Client: The target is a DUF503 domain-containing protein from Gammaproteobacteria, and the site is a mostly helical surface with adjoining loops. The binder is an antibody Fv.

Target sequence: MNVALLKIEFYLSGCRSLKEKRRRLQGIRDKYGRAANVAVCESDHQDTHQRAQWCFVATASSADVVDRTLSDIERSLQLGVDAEMVGAHRQWL

Starting design: VH: QVQLQESGPGLVKPSQTLSLTCSFSGFSLSTGFAVVGWIRQPSGKGLEWLAHIWWDDDKYYNPSLKSRLTISKDTSKNQVSLKITSVTAADTAVYFCARLSIGIGALDSWGQGTLVTVSS VL: DIQMTQSTSSLSASVGDRVTITCRASQSVDDDLNWYQQKPGKAVKLLIYWADSLYSGVPSRFSGSGSGTDYTLTISSLQQEDFATYFCQQKQNNLWTFGQGTKLEIK

Here is the predicted structure of the unmutated complex.
């Protein structure tokens, strides 16, 4: 069993409400909220309009699969979310 | 300019498999930018979601129809296909494909639809 | 699964009227609610996304409101070209559901 954490920090330029923040980040919940081998949550900045932190935990029988899974998430969110990724941290658990 | 166009057989006999193709341009399913879905509308009725497919081949199906549906994509051809097995008269409808834009979370581009009639 | 109910299937109004179309979800959709317009012989068009955001190119007489389970589409001054059927849609949990539609007929 291989398990790793990916923590991503977002900056949401021009975001003026928690409603707008939920809209701009909804793609994360839509894509990963029910994924079988990934757990996801908003882990900080819940009440801040222009900041968000999201955590992803991936599991697999192969370390390479876990690493590719988290790398795919990071790339997809960097390209597909209406927010600037300002930090990304990985930690094997 | 995003465009989607459905193609299908027009007429299908009961118990056969209905095959539909959505050809699109102006976007790609090679990265995490879009989702393509199939929606149908029987004459005089509402819109019914059938299936959709994410850029990474993640697939979702209407639970009431799941055993009869197969969605697939061919990224190199910018095509998404839907198969419906064991068709009946209840499958007679206009079939639409549409793109869900992840940036806004809505179906912002639809094809014009293609009529499929299941004739007994 | 989430069911979407548009309680009014058909609505008649005159040019210039203010029209309101309602949509109710069987559980909260957390503002993730879209509105579409369908005219015979034309492609379906997105009007409103995320409950109240106006899609690019849609006339400003269209607006959306609501939260939780109850949502509305408003046309502030009905025009002749607004004769159409209107659908709400939700997409929670990758299971898309449309309301049954409200047909707007102009007197």

Consultant: Numbering runs sequentially along each chain, with no antibody scheme. All structures and binding effects here are computed estimates, untested by experiment.

Client: Heavy-chain Trp54 in CDR-H2 rests against target Asp30 and Lys31. Does Trp54His damage the interface?

Consultant: Yes, predicted binding suffers. The histidine cannot be placed reliably, so I can only infer that the larger ring covers these residues better.

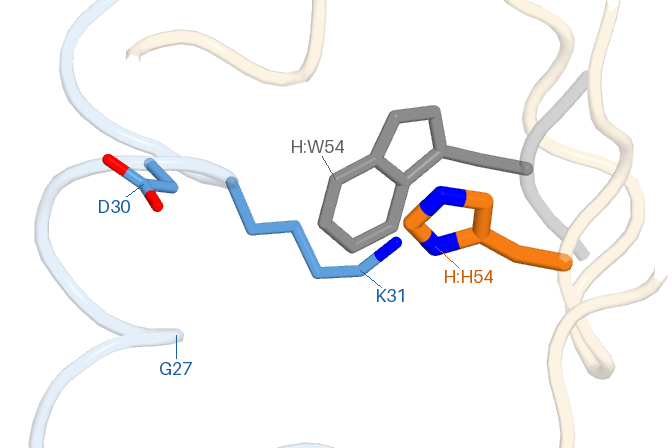
Heavy-chain Trp54His, with the old side chain gray, the new one orange, and target Gly27, Asp30 and Lys31 blue. Throughout, dashed lines are the polar contacts of just the one model drawn; only those that persist from model to model count as bonds in the text.

Client: Light-chain Asn94 in CDR-L3 hydrogen-bonds to the backbone of target Asp30. True or false: Asn94Leu makes a weaker binder.

Consultant: True, it is predicted to be weaker. Leucine's position is uncertain, but its side chain cannot make that hydrogen bond, which may explain the loss.

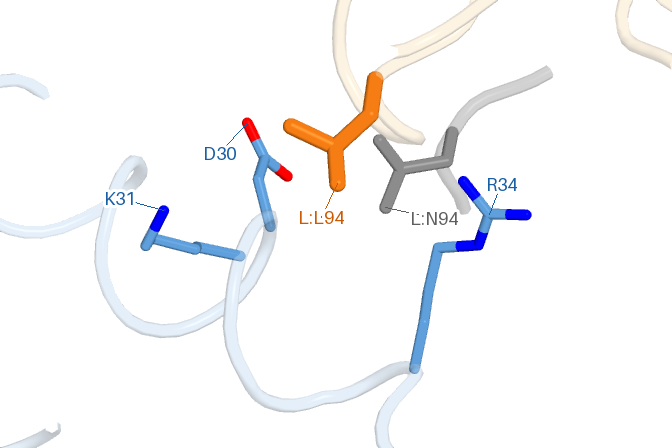
Light-chain Asn94Leu with target Asp30, Lys31 and Arg34.

Client: Next door, light-chain Asn93 lies against target Arg34. After Asn93Phe, is binding more or less avid?

Consultant: Apparently neither; modelled binding looks unchanged. Phenylalanine also lies against Arg34, and its extra bulk seems to add little. Asparagine stays.

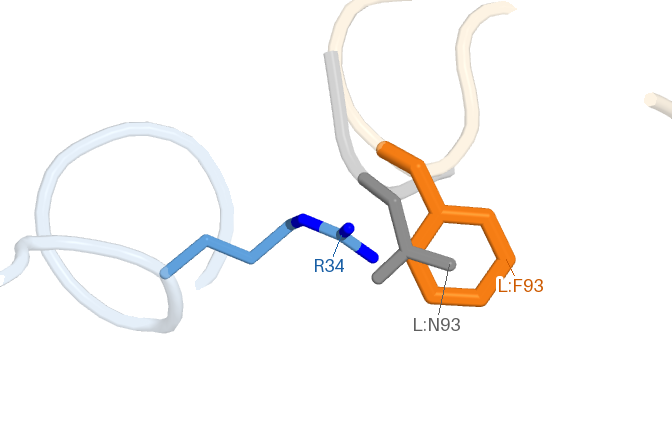
Light-chain Asn93Phe with target Arg34.

Client: Heavy-chain Asp56 in CDR-H2 forms a salt bridge with target Lys31. Suppose I claim that the Asp56Tyr mutant and the running best bind about equally.

Consultant: False; predicted binding is far worse. Tyrosine's placement is unclear, but removing a negative charge beside the lysine is a plausible cause.

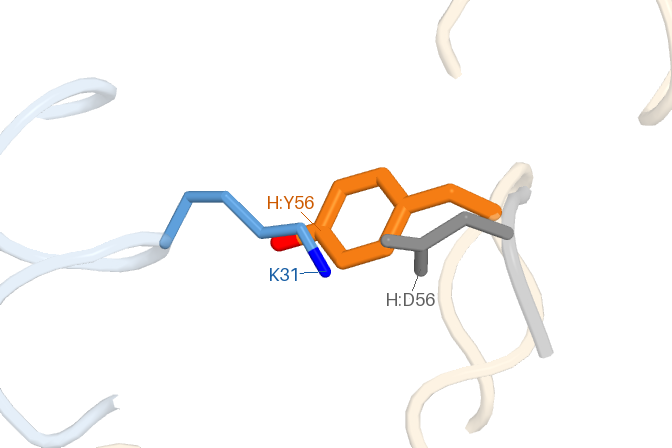
Heavy-chain Asp56Tyr laid onto the earlier design's pose, with target Lys31.

Client: Heavy-chain Ile104 in CDR-H3 only grazes target Arg23. Does Ile104Leu retain, exceed or fall short of the running best's binding?

Consultant: It exceeds it in the predictions and becomes the running best. Leucine still only grazes Arg23, while heavy-chain Phe33 shifts from target Leu79 to Ser76. These contacts do not clearly explain the gain.

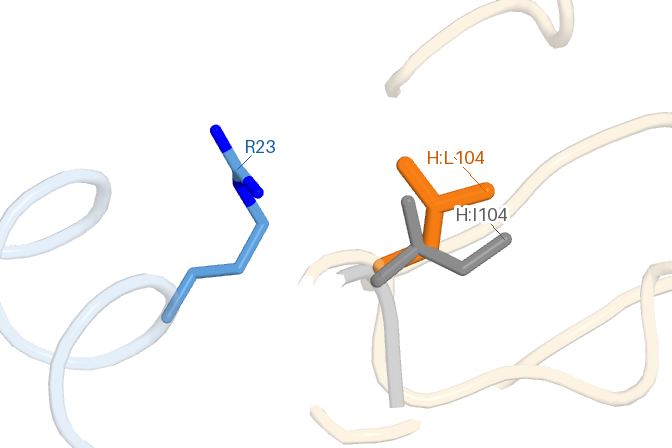
Heavy-chain Ile104Leu with target Arg23.

Client: Heavy-chain Gly105, also in CDR-H3, has no lasting contact with the target. Would Gly105Gln harm the interface?

Consultant: No, predicted binding improves greatly, and the mutation is carried forward. Glutamine reaches target Arg23 and Gln26, probably filling space that glycine leaves empty. Light-chain Asp31 also gains a salt bridge to target Lys19, and light-chain Asp32 no longer sits near the like charge of target Asp30.

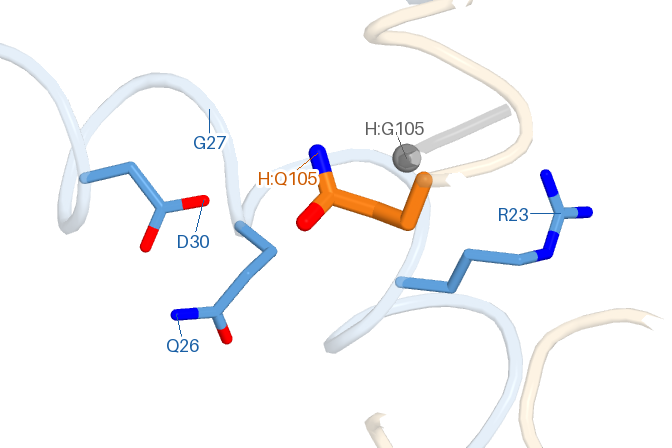
Heavy-chain Gly105Gln with target Arg23, Gln26, Gly27 and Asp30.

Client: In the same loop, heavy-chain Gly103 hydrogen-bonds through its backbone to target Arg23. True or false: Gly103Gln weakens binding.

Consultant: False; computed binding barely shifts, so glycine stays. Glutamine keeps that bond, adds one to the backbone of target Gly80 and touches target Asp82. The cost of ordering a flexible side chain may cancel those gains.

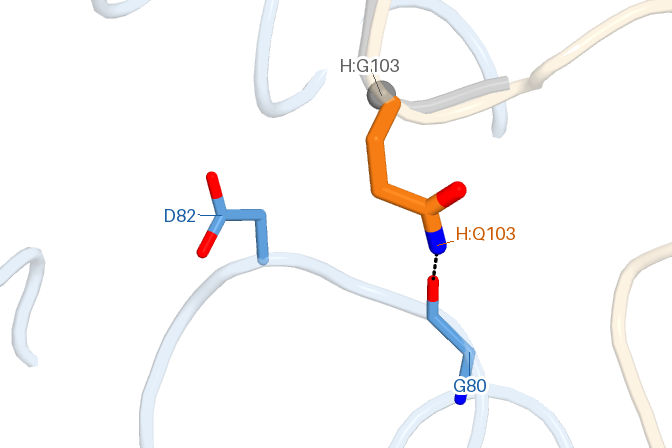
Heavy-chain Gly103Gln with target Gly80 and Asp82.

Client: With heavy-chain Gly103Leu instead, is the target held more or less tightly?

Consultant: Less tightly, the predictions suggest. The backbone bond survives and leucine touches target Asp82, but heavy-chain Gln105 loses target Arg23, and heavy-chain Phe33 trades target Val81 for Ser76. Leucine may unsettle its neighbours without glutamine's compensating hydrogen bond.

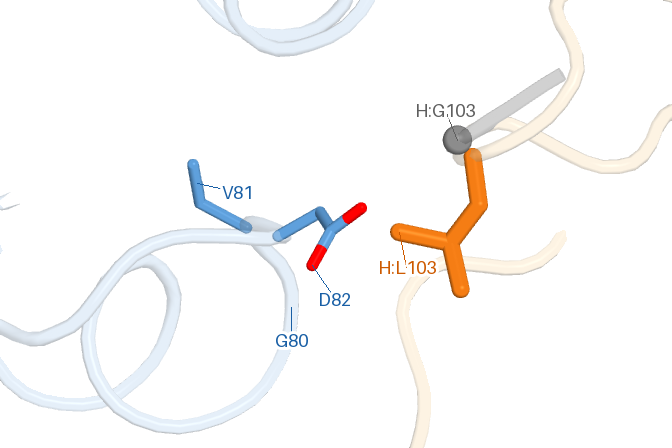
Heavy-chain Gly103Leu with target Gly80, Val81 and Asp82.

Client: In the running best, light-chain Asn93 both touches and hydrogen-bonds to target Arg34. Is it true that the Asn93Arg mutant binds about equally well?

Consultant: No, it is predicted to bind worse. Arginine still touches Arg34, and its backbone bonds to target Asp30, but the hydrogen bond to Arg34 goes and the two positive charges probably repel.

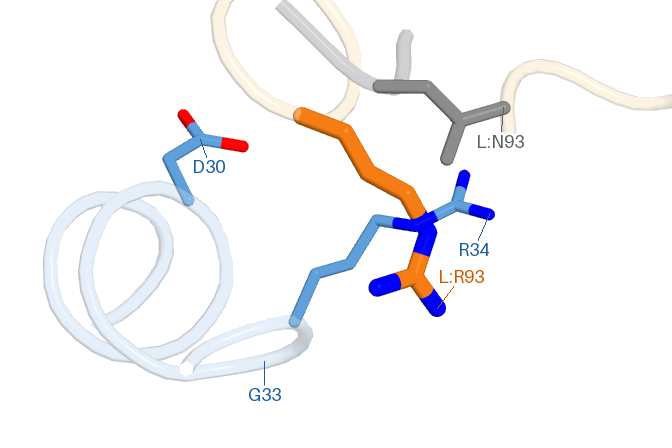
Light-chain Asn93Arg with target Asp30, Gly33 and Arg34.

Client: Light-chain Lys91 in CDR-L3 now just brushes target Asp30. Does Lys91Leu match, beat or trail the running best?

Consultant: It trails in predicted binding. Leucine makes no stable contact. Although heavy-chain Gln105 gains a hydrogen bond to target Asp30, it loses target Arg23, and light-chain Asp31 loses its bridge to target Lys19. Light-chain Asp32 again approaches target Asp30, so the lysine may serve to offset these two acids.

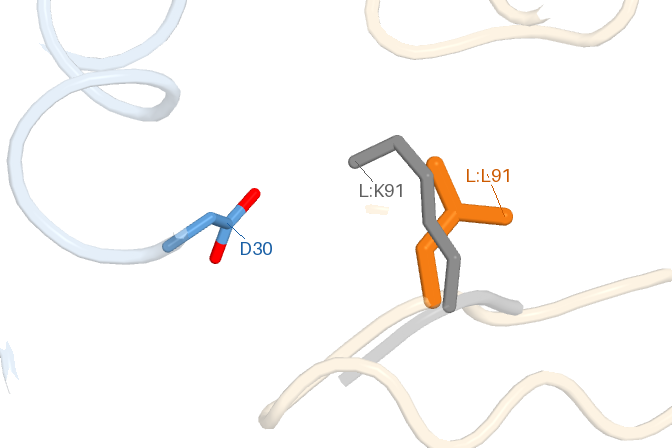
Light-chain Lys91Leu with target Asp30.

Client: Back to the salt bridge between heavy-chain Asp56 and target Lys31: does Asp56Asn hurt the interface?

Consultant: Yes, modelled binding suffers badly. Asparagine touches Lys31 without the bridge, heavy-chain Trp55 loses that lysine, and heavy-chain Phe33 loses target Leu77 and Val81. Since asparagine is about aspartate's size, this and the tyrosine mutant both point to charge.

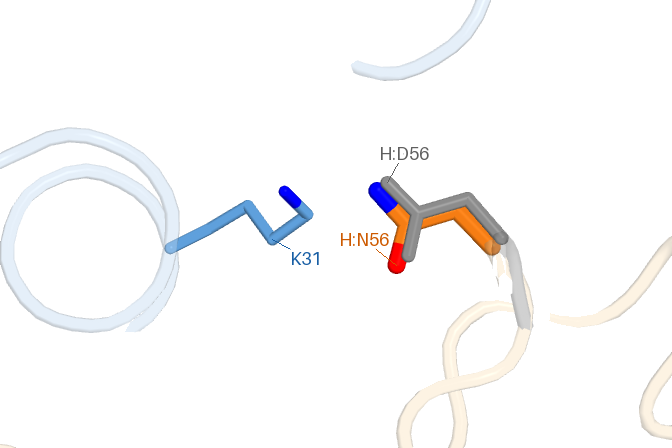
Heavy-chain Asp56Asn with target Lys31.

Client: The binder's own light-chain Asp30, in CDR-L1, hardly reaches target Arg22. True or false: Asp30Ser gives a weaker binder.

Consultant: False; predicted binding hardly moves. Serine's contact is just as marginal, suggesting that this position contributes little. Aspartate stays.

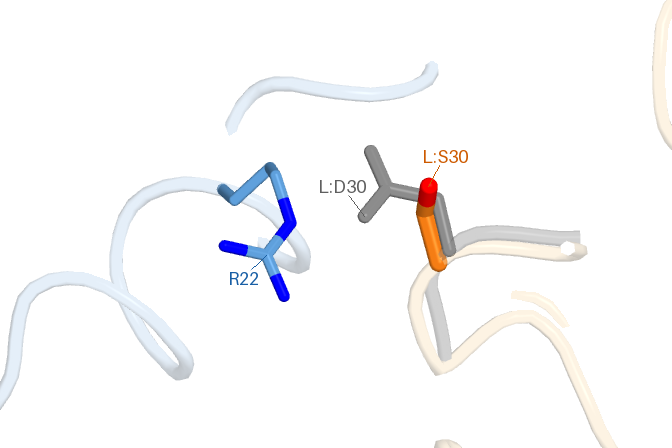
Light-chain Asp30Ser with target Arg22.

Client: Heavy-chain Ile102 in CDR-H3 skims target Arg23 and Gly27. After Ile102Asn, does the antibody bind more or less avidly?

Consultant: Far more avidly, by prediction, making this the running best. Asparagine hydrogen-bonds to the backbone of target Gly80, and heavy-chain Phe33 gains target Lys31, Tyr32 and Ser76. The polar anchor seems to help seat that ring.

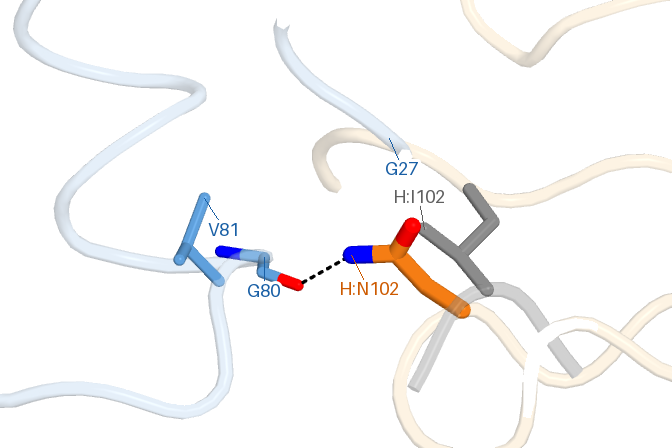
Heavy-chain Ile102Asn with target Gly27, Gly80 and Val81.

Client: Heavy-chain Gln105 sits against target Arg23 and Gln26. My claim is that Gln105Tyr binds about as well as the running best. True or false?

Consultant: False; computed binding is worse. Tyrosine contacts target Gln26 and Gly27 and hydrogen-bonds to target Asp30, but leaves Arg23. Light-chain Lys91 loses the salt bridge it has with Asp30 in the running best, and light-chain Asn93 its hydrogen bond to target Arg34. The ring may crowd this polar network.

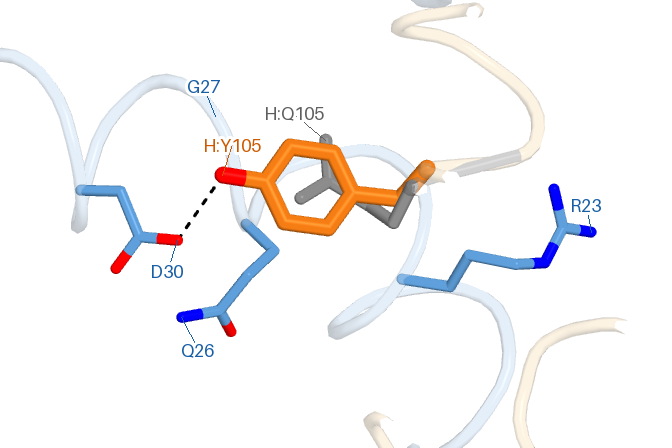
Heavy-chain Gln105Tyr with target Arg23, Gln26, Gly27 and Asp30.

Client: Light-chain Asp31 in CDR-L1 touches target Lys19 and forms a salt bridge with target Arg22. Does Asp31Asn retain, raise or lower binding?

Consultant: It is expected to retain it, and the running best stands. Asparagine keeps the Lys19 contact without the bridge, so that charge pair appears dispensable.

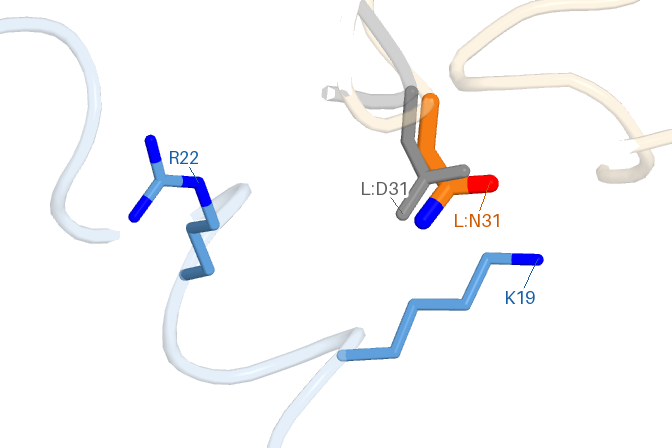
Light-chain Asp31Asn with target Lys19 and Arg22.

Client: Heavy-chain Phe33 in CDR-H1 now nestles among target Gly27, Ile28, Lys31, Tyr32, Ser76, Leu77, Gly80 and Val81. Can you tell me whether Phe33Ile damages the interface?

Consultant: It does; predicted binding drops. Isoleucine keeps only Gly80. Though hydrophobic, it is probably too short, and too differently shaped, to fill the ring's space.

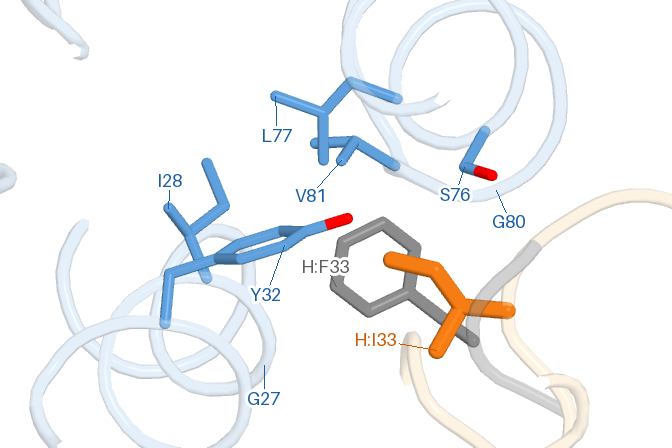
Heavy-chain Phe33Ile with target Gly27, Ile28, Tyr32, Ser76, Leu77, Gly80 and Val81.

Client: At that same position, true or false: heavy-chain Phe33Glu weakens binding.

Consultant: True, it becomes far weaker in the predictions. Glutamate scarcely meets target Leu79 and Gly80, and heavy-chain Asn102 loses its bond to Gly80. A charge is probably costly to bury in this largely nonpolar patch.

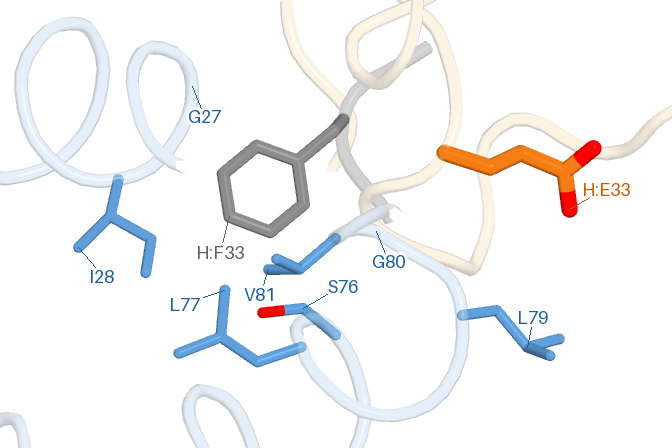
Heavy-chain Phe33Glu with target Gly27, Ile28, Ser76, Leu77, Leu79, Gly80 and Val81.

Client: Heavy-chain Asn102 bonds to the backbone of target Gly80. After Asn102Leu, is binding tighter or looser?

Consultant: Far looser, as modelled. Leucine only skims target Arg23 and Gly27, much as isoleucine does, and heavy-chain Phe33 loses target Ile28 and Tyr32. This supports the idea that the hydrogen bond helps position the ring.

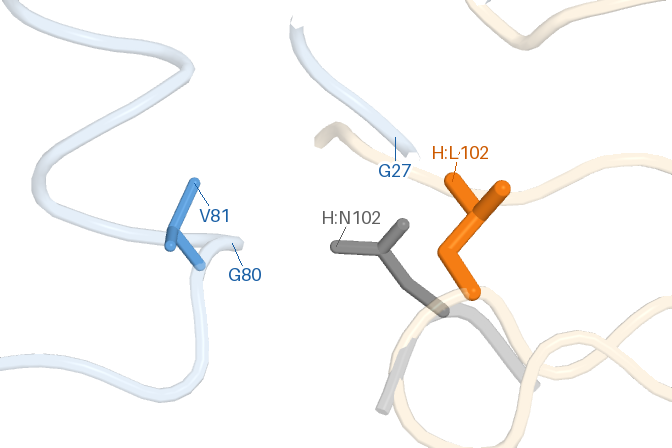
Heavy-chain Asn102Leu with target Gly27, Gly80 and Val81.

Client: Which design is best overall?

Consultant: The one carrying heavy-chain Ile102Asn, Ile104Leu and Gly105Gln, all in CDR-H3. It is predicted to bind far better than the start, with a confidently modelled interface.

Final design: VH: QVQLQESGPGLVKPSQTLSLTCSFSGFSLSTGFAVVGWIRQPSGKGLEWLAHIWWDDDKYYNPSLKSRLTISKDTSKNQVSLKITSVTAADTAVYFCARLSNGLQALDSWGQGTLVTVSS VL: DIQMTQSTSSLSASVGDRVTITCRASQSVDDDLNWYQQKPGKAVKLLIYWADSLYSGVPSRFSGSGSGTDYTLTISSLQQEDFATYFCQQKQNNLWTFGQGTKLEIK

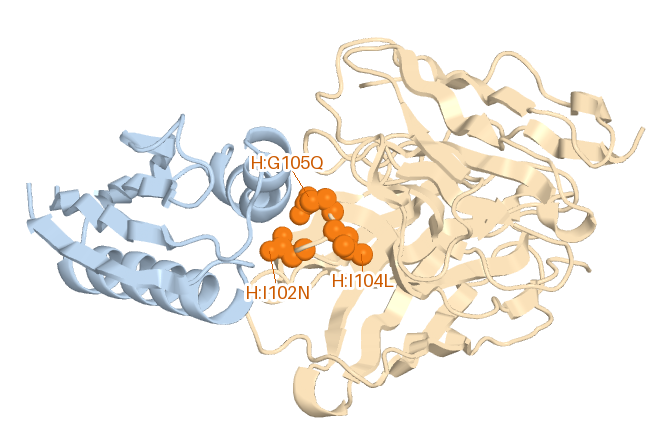
The final complex, with the target pale blue, the binder pale orange and the mutated side chains as orange spheres.

Client: What does this target want from a binder?

Consultant: On the heavy chain, the predictions favor an aromatic ring at 33, against the patch around target Ile28, Tyr32 and Leu77, and asparagine at 102 to bond with the backbone of target Gly80. Target Lys31 calls for a negative charge at heavy-chain 56 and a broad tryptophan at 54. In CDR-H3, glutamine at 105 covers target Arg23 and Gln26, leucine is preferred to isoleucine at 104, and glycine suffices at 103.

On the light chain, they favor a positive Lys91 and a hydrogen-bonding Asn94 near target Asp30, while light-chain Asp30 and Asp31 each tolerate a neutral polar replacement.

They argue against a positive charge facing target Arg34, and, on the heavy chain, against neutralizing 56, shrinking or charging 33, and placing an aliphatic side chain at 102, leucine at 103 or tyrosine at 105. New contacts alone do not ensure better predicted binding, especially when neighbouring residues lose theirs.